Target, a flavodoxin-like domain-containing protein from Lactobacillaceae: MKILITYTSMTGRNEKIAKYLADYLEKNDADVALEQIIDTDAYELSEYDAVIVDTYTYNDGEVPEEAQDFYEDLADVDLERTKFTVLGSSSKGHIHFGRAVDYFTMRLNSSNGEQVADSVKIDQDPDEDDLKRVRTLGDYVMKSLK

Starting binder, a minibinder of 82 residues: NERRRRRRRKRRNKMYLRMAKVLGEDQAEVLQYLLQKYEGDGKAPFAELEKYMKENPEKFKDVLEKDEEDKKEDEAADAAEQ

Predicted complex (target, then binder):
């Protein structure tokens, strides 16, 4: 089972979440590739059994600048029912909490992806309940691949 | 052309992500200050990051080396498209 986790992180918070999820999935016998979104080619996503996007959200609700090319390219790709989910950490202090997670979810759906877990939005640093939600997301991804 | 603009934007953004990672590891107060300005306008305060990097070149040695490698790759790709 080949899973891509692709993330973007300015402060390291989402990188730590992505690494936590990668370690969890690997302990459950997945083959995990971990990449930054800036280095990920949208046209190669269908080579994976599942794709997990991990993104923060700008204060104005936008997709991060370094992820914009990937986000735009997704509109031109047929994901051929590639399984996916999206998660990320940002701040509830902003009215657009986690909006980039929603943007990526909608884009991946419209490009023929198959969402296999509810998205997870985390406020700032994850607490234990947040980490449980990340593990649950991982469990749903693994279940979809069996 | 649009492919050249994308390559240059990608290189710029990679350099800034590498700079921000160094700042986050070593200078939490500086990073917090810069992120406050960044989040207010939806763009990072890149001129201020670049100024700090110029004043601390040893701290950012790896960032500068990697950016130079990326620049050479961009120039080779530009030449191949001529």
């Amino acid at each position: 089972m080949k899973i891509l986790i692709t993330y973007t992180s300015m402060t390291g918070r989402n990188e730590k979440i992505a690494k936590y999820l990668a370690d969890y999935l690997e302990k459950n016998d997945a083959d995990v590739a971990l990449e930054q979104i800036i280095d990920t080619d949208a046209y190669e996503l269908s080579e994976y059994d599942a794709v997990i996007v991990d993104t923060y959200t700008y204060n104005d609700g936008e997709v991060p600048e370094e992820a914009q090319d990937f986000y735009e390219d997704l509109a031109d790709v047929d994901l051929e029912r590639t399984k996916f989910t999206v998660l990320g950490s940002s701040s509830k202090g902003h009215i657009h909490f986690g909006r980039a997670v929603d943007y990526f979810t909608m884009r991946l759906n419209s490009s023929n992806g198959e969402q296999v877990a509810d998205s997870v939005k985390i406020d700032q640093d994850p607490d234990e309940d947040d980490l449980k939600r990340v593990r649950t997301l991982g469990d749903y991804v693994m279940k979809s691949l069996k | 052309n649009e492919r050249r603009r994308r390559r240059r934007r990608k290189r710029r953004n990679k350099m800034y992500l590498r700079m921000a990672k160094v700042l986050g590891e070593d200078q939490a107060e500086v990073l917090q200050y810069l992120l406050q300005k960044y989040e207010g306008d939806g763009k990072a305060p890149f001129a201020e990051l670049e100024k700090y990097m110029k004043e601390n070149p040893e701290k950012f040695k790896d960032v500068l080396e990697k950016d130079e490698e990326d620049k050479k790759e961009d120039e080779a790709a530009d030449a191949a498209e001529q």

The site combines an acidic helical surface with neighbouring loops. The target's helices supply the carboxylates of E15, D39, E65, E66, D69 and D73, along with the hydrocarbon side chain of I38. One loop runs from S9 to G12 and presents M10, while others contribute Y56, Y58, N59, D60 and H94.

The starting binder lays its first helix across this surface. Its R6, R9, R12, K14 and K21 form salt bridges, and its L17 rests against the target's M10, I38 and E66. All structures and outcomes here are computed, so every statement about binding is a prediction with no experiment behind it.

The first round makes G24R in helix 1, and predicted binding is improved. Glycine had no steady contact with the target. Arginine lies along the target's T11 and G12, hydrogen-bonds to the backbone of M10 and pairs with E15. Its long, positively charged side chain seems well suited to a loop with an acid beside it. The binder's K21 gives up its own bridge to E15, and R6 loses one to the target's E72, but G24R becomes the baseline.

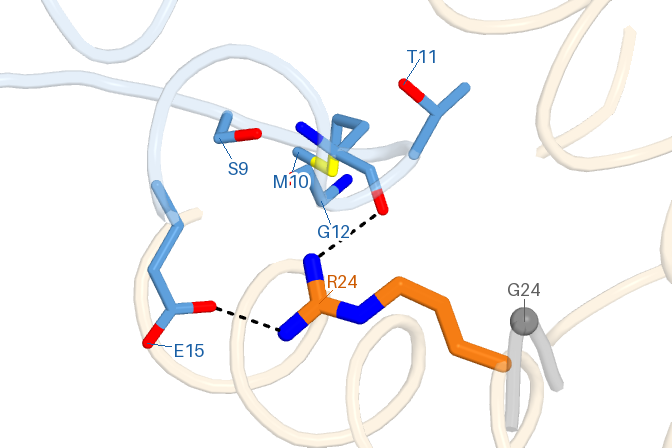
G24R is shown by the target's S9 to G12 and E15, with the old side chain gray, the new one orange and target residues blue. Dashes in these pictures mark polar contacts in a single prediction; the text follows the consensus of the predictions, so the two can differ.

The next round combines L17Q in helix 1 with Q36K in helix 2, and the pair is inferior by the score. Where leucine sat firmly against the target's M10, I38 and E66, glutamine only grazes these and their neighbours. At binder position 36, a faint contact with the target's T11 disappears. Putting an amide on a partly hydrophobic patch is the likelier cost, though the two edits cannot be separated here.

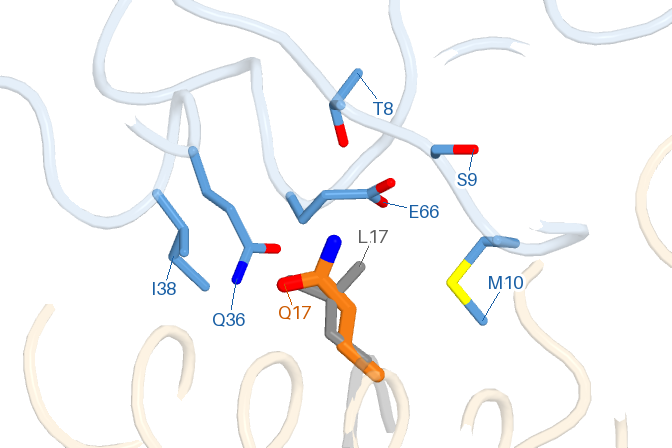
L17Q is shown among the target's T8, S9, M10, Q36, I38 and E66.

With E39P, in a binder loop, predicted binding is essentially unchanged. The glutamate had hydrogen-bonded to the target's M10 and T11 and leaned on Y56, whereas proline makes no steady contact. Elsewhere, the binder's D41 gains a backbone hydrogen bond with the target's N59, and its K43 meets Y58. These may offset the loss. The baseline keeps E39.

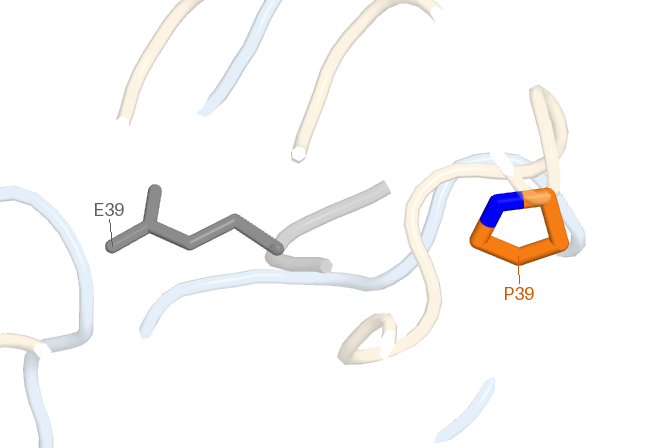
E39P is shown with the old binder laid onto the new pose, and no target residue near enough to draw.

R6N/R24T changes two arginines in helix 1 and is predicted to be very harmful. The model no longer places the binder with confidence. In the baseline, R6 pairs with the target's D69 and D73, while R24 holds E15 and the M10 loop. Short, neutral side chains cannot form those salt bridges, but the damage cannot be assigned to either edit alone.

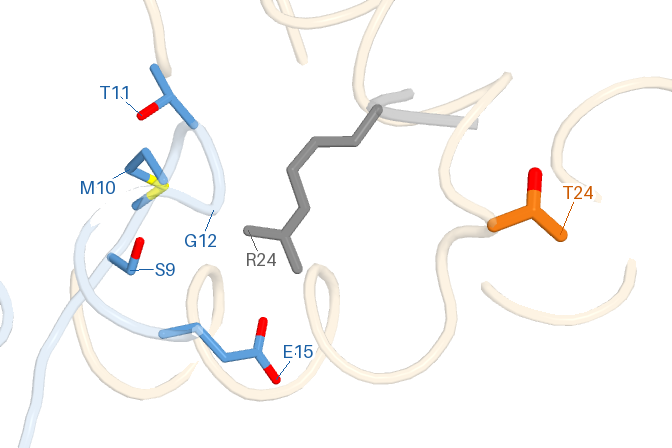
R24T, laid onto the baseline pose, is shown by the target's S9 to G12 and E15.

Another pair in helix 1, R6Y/A20R, is far inferior by the score. Again no reliable complex emerges. Tyrosine removes the charge facing the target's D69 and D73, and arginine puts a large, charged group where a small alanine touched M10. Either could be responsible. R6 is replaced in both of these double edits, which suggests that it matters without proving it.

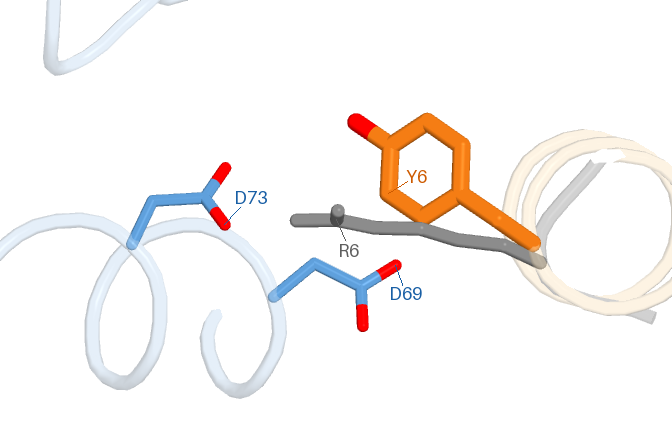
R6Y, laid onto the baseline pose, is shown with the target's D69 and D73.

For R12H/N13R, which shifts an arginine one place along helix 1, predicted binding is reduced. H12 loses the salt bridge that R12 made with the target's E65. R13 takes over that bridge and keeps the asparagine's contact with E66, and the binder's K21 regains the target's E15. Little seems to be lost, so the contacts do not explain the decline.

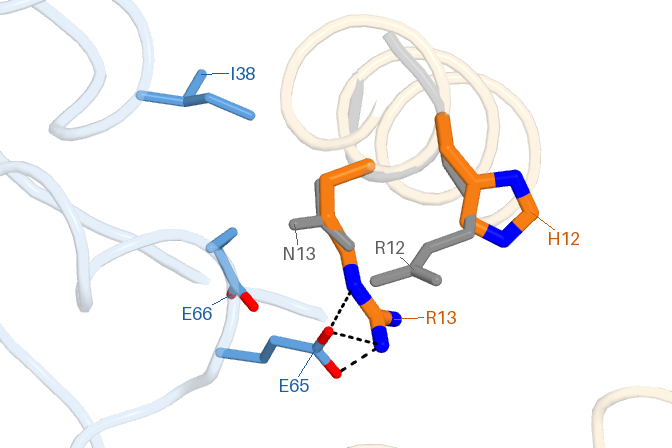
R12H and N13R are shown near the target's I38, E65 and E66.

F46W, in helix 3, is predicted to be harmless but brings no clear gain. Phenylalanine only brushed the target's E65, while tryptophan hydrogen-bonds to it and rests on M10. The binder's L17 loses its contact with M10, so the larger ring may simply exchange one contact for another. The edit is not kept.

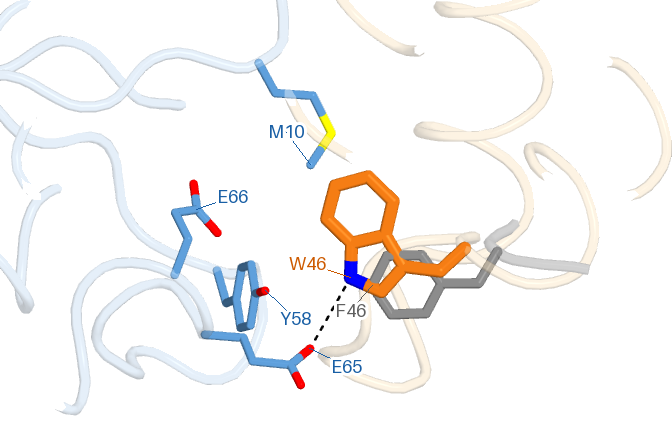
F46W is shown with the target's M10, Y58, E65 and E66.

Y16H, in helix 1, leaves predicted binding about the same. Both rings make only a glancing contact with the target's M10. The binder shifts on the site, bringing its K43 into a salt bridge with the target's D60 and its F46 against M10, with no net benefit. Tyrosine stays.

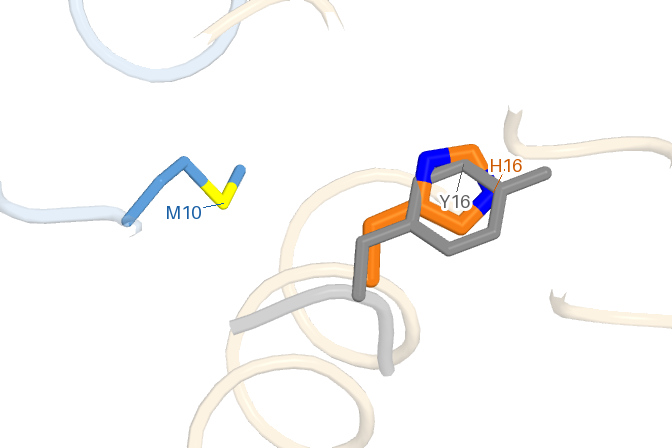
Y16H is shown beside the target's M10.

The following round joins P45M in helix 3 to A76K in helix 4, and the result is superior by the score. Proline made no steady contact, but methionine reaches the target's M10, as does the neighbouring binder residue F46. Position 76 has no steady contact before or after. The binder's E39 gains a backbone hydrogen bond to the target's N59, while L17 leaves M10 and R6 loses its bridge to D69. Better hydrophobic cover for M10 is a plausible cause, although neither edit is tried alone. Both enter the baseline.

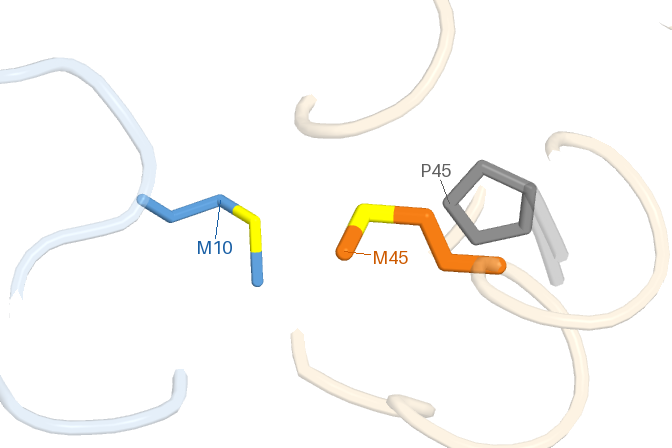
P45M is shown beside the target's M10.

R24L is predicted to be severely harmful. With this single edit, the model cannot settle on a trustworthy pose. Leucine can neither pair with the target's E15 nor offer a side-chain hydrogen bond to the backbone of M10. The starting binder docked with glycine here, so lost bonds may not be the whole explanation: a branched hydrocarbon may also fit this polar spot poorly.

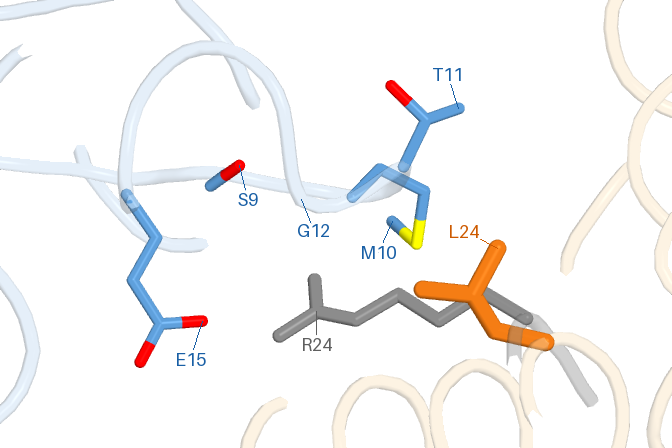
R24L is shown by the target's S9 to G12 and E15.

With G42Q, in helix 3, predicted binding is greatly improved. Glycine scarcely reached the target's Y58. Glutamine lies against Y58 and E65 and hydrogen-bonds to both Y56 and the backbone of E65. Its amide can donate and accept hydrogen bonds without adding negative charge, which probably suits this recess of tyrosines and acids.

Helix 2 of the binder gains contacts too, with L31 meeting the target's M10 and T11, and L35 making a backbone hydrogen bond to N59. The binder's E39 loses its backbone bond to N59, and the bridge from R12 to the target's E65 also goes, so neither appears essential. G42Q joins the baseline.

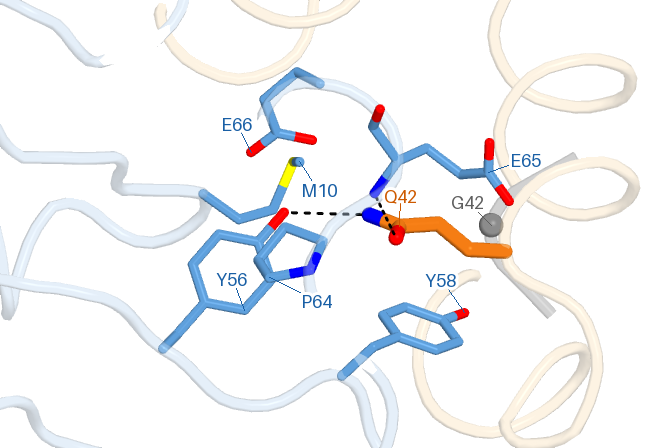
G42Q is shown among the target's M10, Y56, Y58, P64, E65 and E66.

L35M, in helix 2, is about level with the baseline by the score. Methionine preserves the leucine's contact with the target's M10 and the backbone bond to N59, and also reaches Y58. The binder's R24, however, loses its hydrogen bond to M10. Either hydrophobic side chain appears to serve, and leucine is retained.

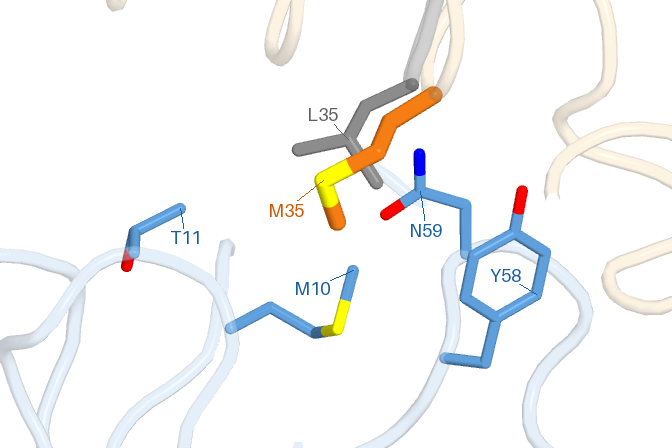
L35M is shown with the target's M10, T11, Y58 and N59.

L17E, in helix 1, is far inferior by the score. The leucine's contacts with the target's I38 and E66 give way to one with Q36, and the new carboxylate sits close to the like charge of E15. The binder's A20 also comes off M10. New contacts from its K10 to the target's D39 and from its N13 to I38 do not compensate. Lost hydrophobic packing and charge repulsion probably both contribute.

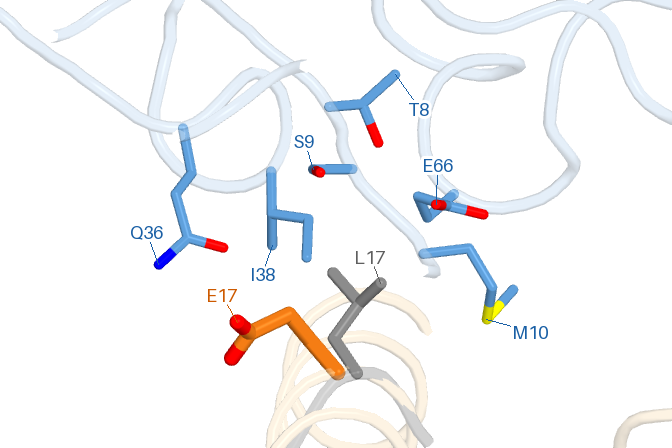
L17E is shown among the target's T8, S9, M10, Q36, I38 and E66.

The loop edit E39H is predicted to be harmful. In the current baseline, the glutamate has different partners from before: it lies against the target's N59 and H94, hydrogen-bonds to H94 and shares a backbone hydrogen bond with D60. Histidine holds only N59, with a new backbone bond there. Losing H94 and D60 may explain the decline. Proline was tolerated earlier, in a different arrangement, so the value of E39 seems to depend on how the loop sits.

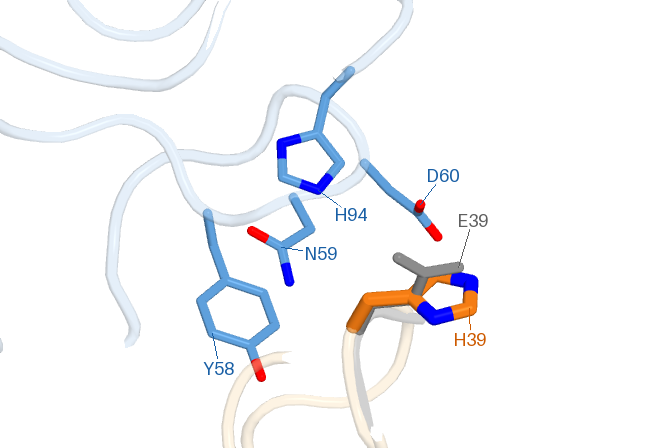
E39H is shown with the target's Y58, N59, D60 and H94.

For K10R, in helix 1, predicted binding is practically unchanged. Arginine keeps the lysine's contact with the target's I38, adds a hydrogen bond to its backbone and forms a salt bridge with D39. The binder's L31 meanwhile loses its contact with the target's M10. The extra polar bonds yield no net gain, and lysine remains.

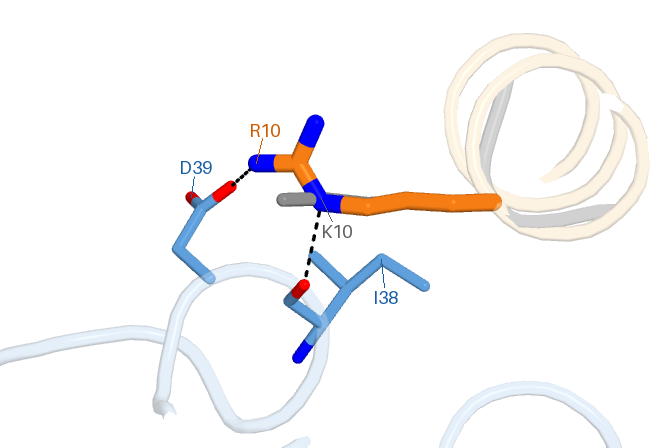
K10R is shown with the target's I38 and D39.

L17N leaves predicted binding sharply reduced. Asparagine still touches the target's I38 and hydrogen-bonds to Q36, but gives up E66. The binder's A20 leaves M10, and its Q42 trades the bond to the target's Y56 for contacts with V63 and P64. Because asparagine is neutral, repulsion cannot be the common cause of the losses at position 17. Glutamine, glutamate and asparagine all replace a hydrophobic side chain with a polar one, which is the more consistent explanation.

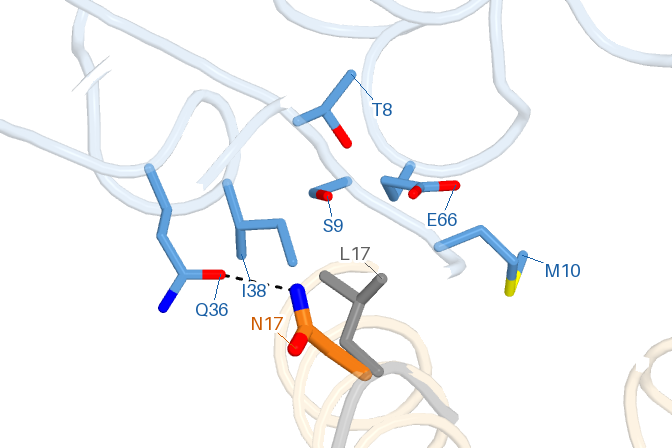
L17N is shown among the target's T8, S9, M10, Q36, I38 and E66.

The best design overall carries G24R/G42Q/P45M/A76K. It is far superior to the start by the score, and its interface is predicted with confidence.

Final binder: NERRRRRRRKRRNKMYLRMAKVLREDQAEVLQYLLQKYEGDQKAMFAELEKYMKENPEKFKDVLEKDEEDKKEDEKADAAEQ

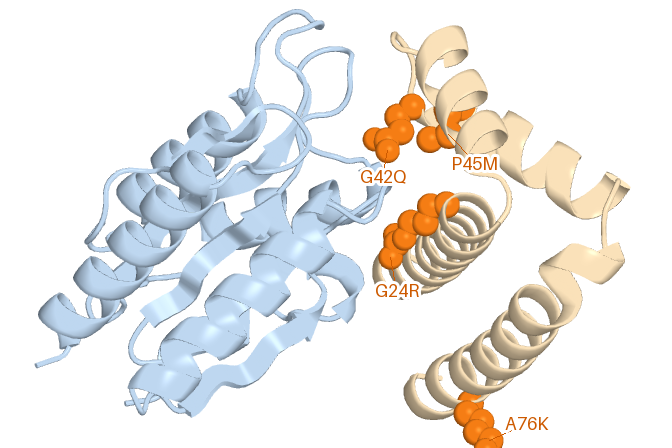
The whole final complex is shown with the target pale blue, the binder pale orange and the side chains that differ from the start as orange spheres.

Against this target, the predictions favor a basic first helix with a hydrophobic residue set into it. The binder's R6, R9 and K14 pair with the target's D73, D69 and D39, and L17 rests on I38 and E66. The clearest single gains come from giving two glycine positions long polar side chains: arginine at 24 for E15 and the M10 loop, and glutamine at 42 for Y56, Y58 and E65.

The target's M10 is best surrounded by nonpolar groups, here the binder's A20, L31, L35 and F46, with some latitude at 35 and 46. M45 arrives in a favorable pair of edits but is not among the final steady contacts. In the final arrangement, glutamate is preferred to histidine at binder position 39, facing the target's H94. The predictions argue against polar or acidic residues at 17, against leucine at 24 and, less certainly, against removing the charge at 6. Added hydrogen bonds and salt bridges do not always bring a predicted gain, particularly when a contact elsewhere is given up.